Interviewer: The target is a PhnB-like domain-containing protein from Pseudooceanicola: MRVQPFLMFQGTAAEAAETYAGLFPDGSFRIEQAGPDGEAMLLKVSIGGQDLSFLESPVPHAFGFTPTFSLKVDCDTRAEVDHLYGALIDGGSALMELGEYPFSPWYGWLTDRFGLSWQIGISPTE

The starting nanobody, numbered sequentially along its chain, is: QVQLVETGGGLVQPGGSLRLSCTASGFTVNEKLMTWYRQAPGKQRELVAVILKNSDRTNYTDSVRGRFTISRDNTKNMVYLQMNSLKPEDTAVYYCNVAGRASWGQGTQVTVSS

Backbone model:
Amino acid sequence: MRVQPFLMFQGTAAEAAETYAGLFPDGSFRIEQAGPDGEAMLLKVSIGGQDLSFLESPVPHAFGFTPTFSLKVDCDTRAEVDHLYGALIDGGSALMELGEYPFSPWYGWLTDRFGLSWQIGISPTE
Amino acid sequence: QVQLVETGGGLVQPGGSLRLSCTASGFTVNEKLMTWYRQAPGKQRELVAVILKNSDRTNYTDSVRGRFTISRDNTKNMVYLQMNSLKPEDTAVYYCNVAGRASWGQGTQVTVSS
């Protein structure tokens, strides 16, 4: 059996899927289910060796993503951290500014323009 | 329509230099985070260099630091990769991209061989 993160968006699932797939060197996405006018309803996204499902919510909700759940990216280089943090912070906000911390030589924590929380840094086991 | 075209690749001896160019249309390069990637045969595409939006701040993968320089020319809407002290392990197809774009151009081949 396999666990897969399942993310629900409210109007931005396809834009988020393309954005995230474009930030990872082997990133990809596909539309799994489309509506009658060809609009994406369910997308499969592969980034950093992780498979994700993105659902376009068919109805509005008063809730969304919170920073208590994050996608955590373990980067090999500071350049990778700068790339991901710099791209995702655009239209978003920092929870912890990009910098050096006791738990990582290069790290940042942000909420992106879609509301998803990301923790991006150099793994301390490197 | 966003378009990125890579040029300037070629065959060069170890220790040589090349300057790669990335011509952009459909957006302003200064307003976006821009990247260079490379892909050697049988390997995954890897990040080489990044230049941050509205800034001269750059970073590099460790294997090219001190040898490669990413820059942009806002008047020509271009991004460059100056590659000095080239090594056989730099042999790859080089791609430029803009942050968040999930598609790739043809790239430009760099071959470093004696």
């Amino acid at each position: 059996m396999r666990v897969q993160p399942f993310l629900m968006f409210q109007g931005t699932a396809a834009e988020a899927a393309e954005t995230y797939a474009g930030l990872f060197p082997d990133g990809s996405f596909r539309i799994e289910q489309a509506g009658p006018d060809g609009e994406a309803m369910l997308l499969k996204v592969s980034i950093g060796g992780q498979d994700l499902s993105f659902l376009e919510s068919p109805v509005p909700h008063a809730f969304g993503f919170t920073p208590t759940f994050s996608l955590k990216v373990d980067c090999d280089t500071r350049a990778e951290v700068d790339h991901l943090y710099g791209a995702l912070i655009d239209g978003g906000s920092a929870l912890m500014e990009l910098g050096e911390y006791p738990f990582s030589p290069w790290y940042g924590w942000l909420t992106d323009r879609f509301g998803l929380s990301w923790q991006i840094g150099i793994s301390p086991t490197e | 329509q966003v378009q990125l075209v890579e040029t300037g690749g070629g065959l060069v001896q170890p220790g040589g230099s090349l300057r790669l160019s990335c011509t952009a249309s459909g957006f302003t390069v200064n307003e976006k985070l821009m990247t260079w990637y490379r892909q050697a045969p049988g390997k995954q595409r890897e990040l080489v260099a990044v230049i941050l939006k509205n800034s001269d701040r750059t970073n590099y993968t460790d294997s090219v630091r001190g040898r490669f320089t990413i820059s942009r020319d806002n008047t020509k809407n271009m991004v460059y990769l100056q590659m000095n002290s080239l090594k056989p392990e730099d042999t790859a197809v080089y791609y430029c991209n803009v942050a968040g774009r999930a598609s790739w151009g043809q790239g430009t081949q760099v071959t470093v061989s004696s």

Designer: All structures and changes in binding here are computed predictions, not laboratory measurements.

Interviewer: What does N30S do in the binder's CDR1?

Designer: The modelled interaction stays about the same. Neither asparagine nor the shorter serine keeps a lasting contact with the target, so there is probably little to gain or lose. The starting design remains the template, the best so far, on which each mutant is built.

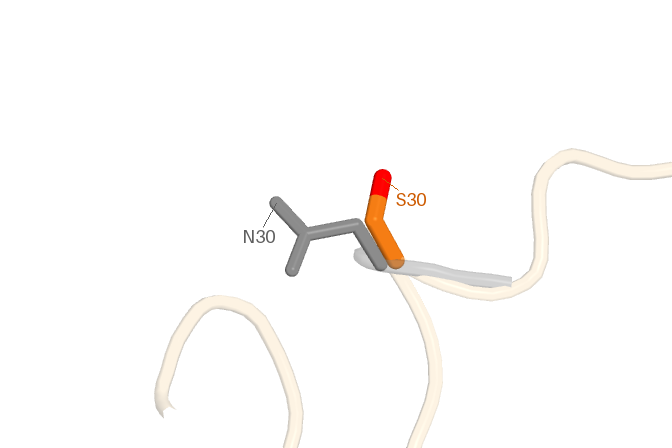
N30S, with no target residue near enough to draw; close-ups show old side chains in gray, new ones in orange and target residues in blue. The close-ups each come from a single predicted structure, whose polar contacts are dashed; the text counts only contacts that most of the models share.

Interviewer: And S55G, in CDR2?

Designer: The modelled interaction gets stronger, and this mutant becomes the template. Contacts don't explain it, since neither residue steadily touches the target. Glycine allows backbone angles that serine disfavors, which may help the loop settle.

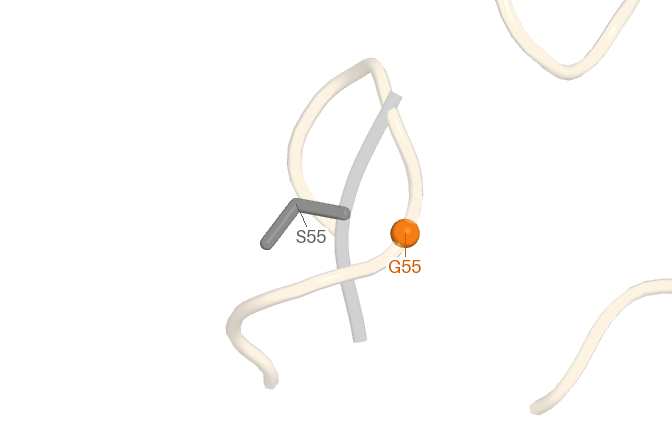
S55G, with no target residue close enough to show.

Interviewer: What about N30S+D56N?

Designer: That pair weakens the modelled interaction and is dropped. Neither position engages the target before or after, though the binder's Ala99 loses contact with the target's Ala87. N30S was neutral earlier, which casts suspicion on removing the CDR2 charge, but D56N is not tested alone.

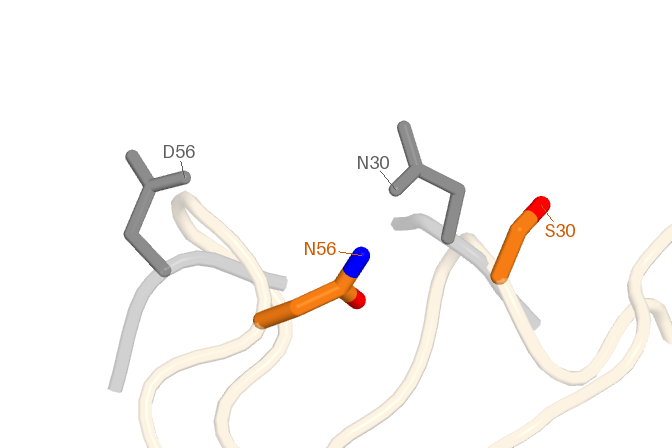
N30S+D56N, with no target residue within drawing range.

Interviewer: How does G100N fare in CDR3?

Designer: The modelled interaction becomes far weaker, so the glycine stays. The binder's Gly100 lies lightly against the target's Glu18, Thr19, Gly22 and Leu23, while the mutant cannot be placed reliably. There is probably no room for a side chain so near that helix.

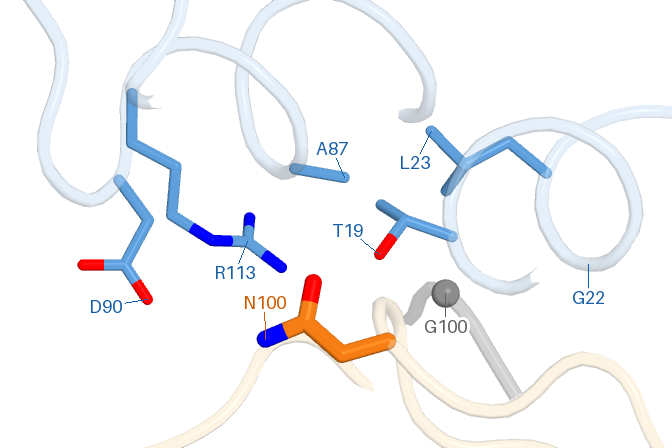
G100N beside target residues Thr19, Gly22, Leu23 and Ala87.

Interviewer: What happens with V50L, in CDR2?

Designer: It makes the modelled interaction much weaker and is not kept. The binder's Val50 rests against the target's His83, and with leucine no dependable binding arrangement emerges. Both are hydrophobic, so the likely problem is leucine's longer reach and different branching.

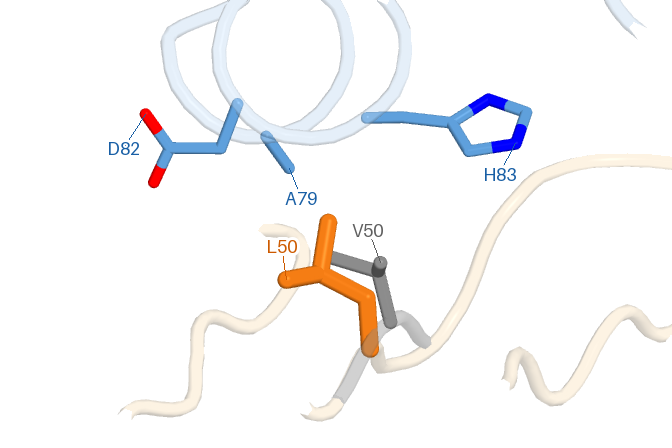
V50L with the target's Ala79, Asp82 and His83.

Interviewer: And L52F, in the same loop?

Designer: The modelled interaction is far weaker. The binder's Leu52 only grazes the target's Asp82, whereas phenylalanine lies against both Asp82 and Gly86. The binder's Leu47 and Asn59 also gain contact with the target's His83 and Asp82, respectively. These added contacts don't explain the loss, though the ring may be awkward to accommodate. The template stands.

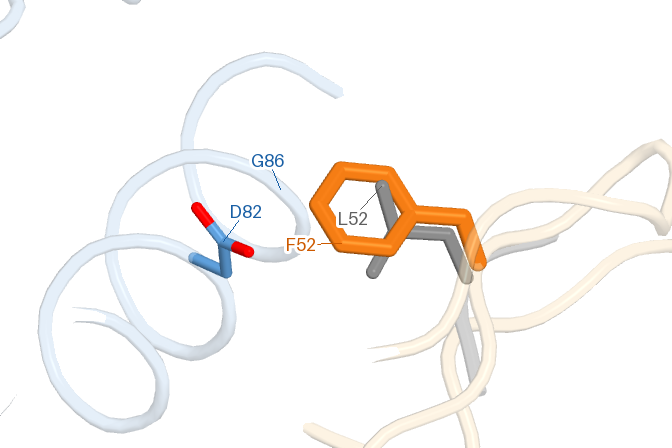
L52F next to the target's Asp82 and Gly86.

Interviewer: What does L52P give?

Designer: A weaker modelled interaction, so leucine stays. Proline gives up the light touch on the target's Asp82, although the binder's Leu47 gains contact with the target's His83. Its rigid backbone may suit this part of CDR2 poorly.

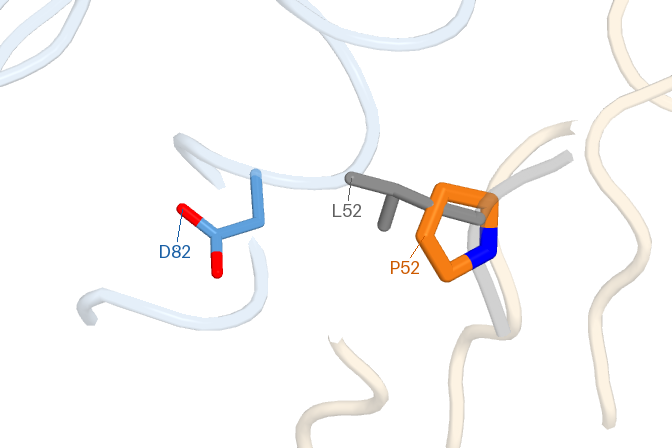
L52P near the target's Asp82.

Interviewer: What about L33N+R101N, in CDR1 and CDR3?

Designer: The modelled interaction gets far stronger, and both swaps join S55G in the template. The binder's Leu33 sat against the target's His83, Gly86 and Ala87; Asn33 instead hydrogen-bonds to the backbone of Gly86. An amide plausibly suits a helix whose backbone offers a polar partner. Binder position 101 just brushes the target's Gly22 with either residue.

Elsewhere, the binder's Gly100 gains a backbone-to-backbone hydrogen bond with that Gly22, its Leu47 reaches the target's His83, and its Ala99 leaves the target's Ala87. This mutant alone cannot divide the credit between the swaps.

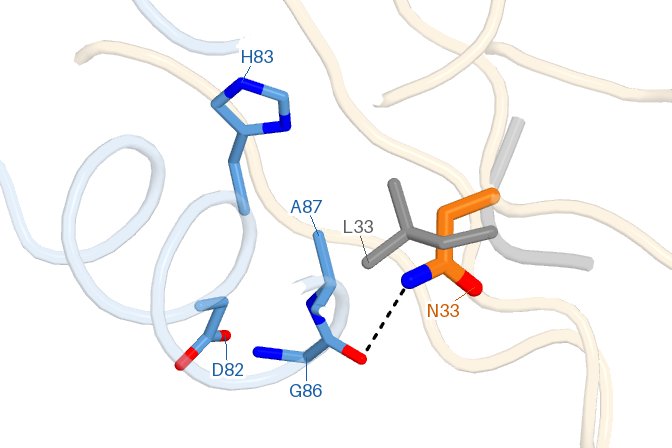
L33N among target residues Asp82, His83, Gly86 and Ala87.

Interviewer: How does N59R do in CDR2?

Designer: It leaves the modelled interaction much weaker and is discarded. The binder's Asn59 touches the target's Ala79 and hydrogen-bonds to Asp82 on the same helix. Arginine keeps the former contact and makes a salt bridge with Asp82, but the surroundings rearrange. The binder's Asn33 switches its hydrogen bonding from the target's Gly86 to His83, and that histidine loses its hydrogen bond with binder Tyr37 and its contact with binder Leu47. The long side chain seems to disrupt more than its charge repays.

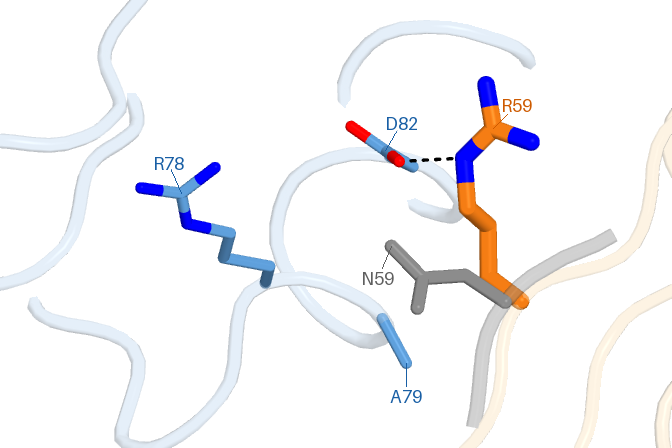
N59R with the target's Arg78, Ala79 and Asp82.

Interviewer: And N30G+N101R?

Designer: The modelled interaction is essentially unchanged, and the template stays. Binder position 30 still has no lasting contact, and position 101 skims the target's Gly22 either way. Since arginine returns at no evident cost, L33N probably supplied most of the earlier pair's gain.

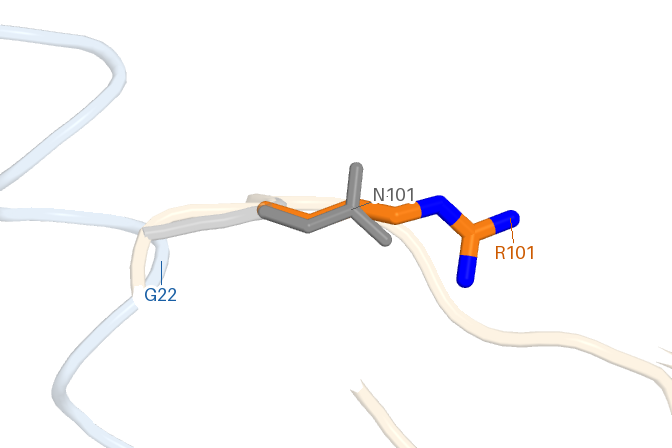
N101R beside the target's Gly22.

Interviewer: What comes of N33P+G100N?

Designer: A far weaker modelled interaction, so neither swap is kept. The template hydrogen-bonds through these positions to the target's backbone at Gly86 and Gly22, while the mutant has no trustworthy placement. Proline lacks asparagine's side-chain amide, but G100N was already very damaging alone, so proline's share is unclear.

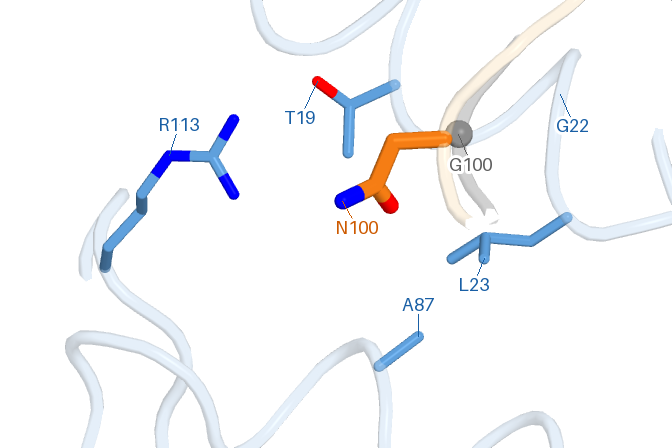
G100N with target residues Thr19, Gly22, Leu23, Ala87 and Arg113.

Interviewer: What does N59I do?

Designer: The modelled interaction weakens sharply, and the binder keeps Asn59. The mutant finds no convincing position on the target. Isoleucine cannot hydrogen-bond to the target's Asp82, and a branched hydrocarbon probably makes a poor neighbor for that charged group.

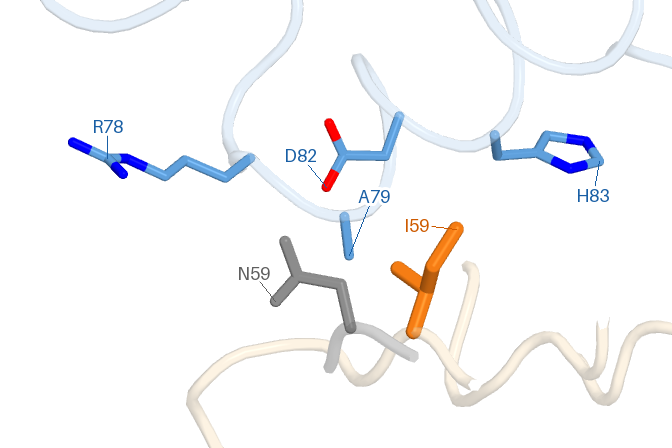
N59I near the target's Arg78, Ala79, Asp82 and His83.

Interviewer: And N33F+V50G?

Designer: Together they make the modelled interaction far weaker, leaving the template as it is. The binder's placement becomes uncertain. Phenylalanine cannot reproduce the side-chain hydrogen bond to the target's Gly86, and glycine removes the side chain that met the target's His83. Either or both could be responsible.

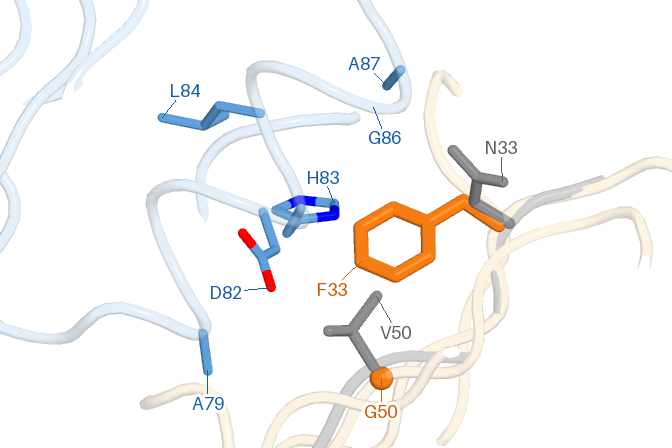
N33F+V50G laid onto the template's pose, with target residues including Asp82, His83, Gly86 and Ala87.

Interviewer: How about V50E+L52Q?

Designer: The modelled interaction is much weaker, and the pair is set aside. The binder sits differently: its Glu50 forms a salt bridge with the target's Arg30, in place of valine's contact with His83. Its Gln52 has no stable partner, where leucine grazed the target's Asp82 and Gly86. A charge may be unwelcome in valine's snug spot, though the swaps are not separated.

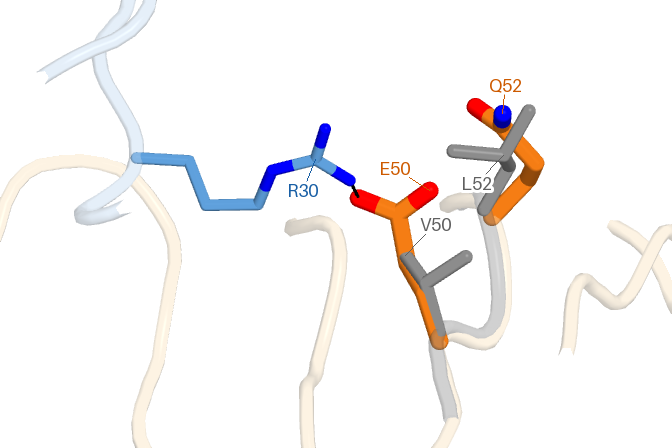
V50E+L52Q by the target's Arg30, with the old binder laid onto the new pose.

Interviewer: What happens with T35G+V50I?

Designer: The modelled interaction gets far weaker, so neither carries forward. In CDR1, glycine loses the contact that the binder's Thr35 made with the target's His83. Isoleucine at binder position 50 still meets that histidine and also reaches the neighboring Asp82. Lost support for the histidine, crowding from isoleucine, or both might account for it.

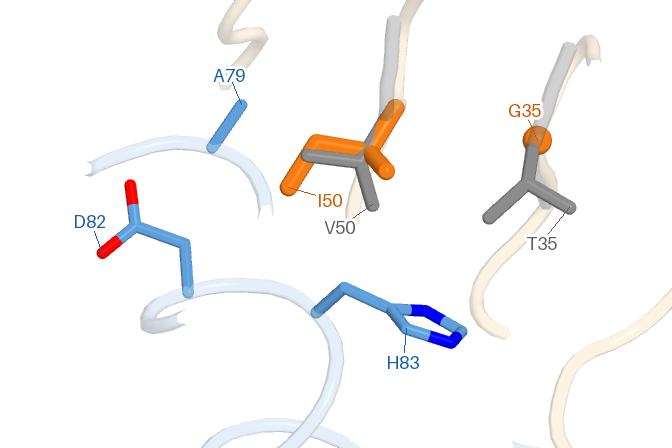
T35G+V50I with the target's Ala79, Asp82 and His83.

Interviewer: And N59D+N101R?

Designer: The modelled interaction holds about level, and the template is retained. The binder's Asp59 touches the target's Arg78, Ala79 and Asp82, trading the hydrogen bond with Asp82 for one to the backbone of Ala79. It also puts a negative charge near Asp82, so gains and repulsion may cancel. Binder position 101 again only brushes the target's Gly22.

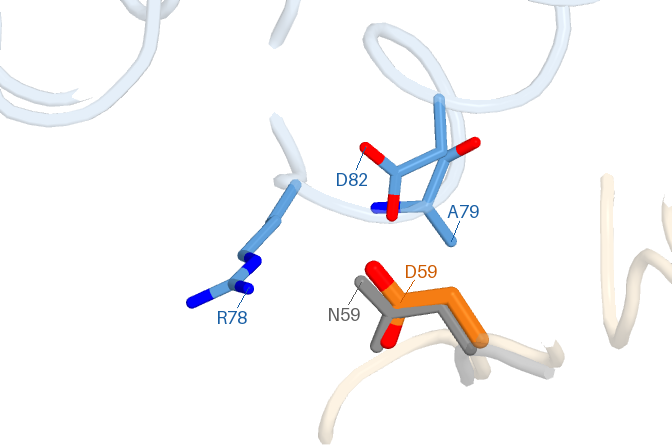
N59D alongside target residues Arg78, Ala79 and Asp82.

Interviewer: Which design comes out best overall?

Designer: The one carrying L33N+S55G+R101N, whose modelled interaction is far stronger than the starting design's and whose interface is confidently predicted: QVQLVETGGGLVQPGGSLRLSCTASGFTVNEKNMTWYRQAPGKQRELVAVILKNGDRTNYTDSVRGRFTISRDNTKNMVYLQMNSLKPEDTAVYYCNVAGNASWGQGTQVTVSS

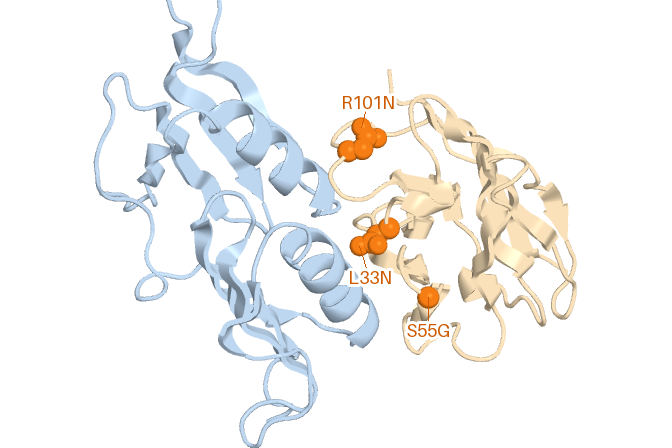
The final complex, with the target pale blue, the binder pale orange and side chains that differ from the start as orange spheres.

Interviewer: So what does this target want from a binder?

Designer: The predictions favor a close fit around the target's His83, supplied by the binder's Thr35 and Val50, with framework Leu47 and a hydrogen bond from framework Tyr37. Along that helix they favor compact polar side chains: binder Asn33 for the target's Gly86 backbone, and binder Asn59 for the target's Asp82, with aspartate apparently tolerated. On the other helix, the target's Gly22 pairs with the backbone of binder Gly100.

Other contacts go untested by swaps. The binder's Lys53 forms a salt bridge with the target's Asp90, its Tyr37 and Arg45 meet the target's Pro25, and its Ala102 nestles against the target's Ala21 and Phe29.

In the binder, the predictions also favor glycine at 55 and leucine at 52, while positions 30 and 101 look permissive. They disfavor asparagine at 100, arginine or isoleucine at 59, and every mutant that replaces Val50, although only leucine is tried there alone. Added bulk or a new salt bridge is best avoided where it disturbs the modelled fit around the target's His83.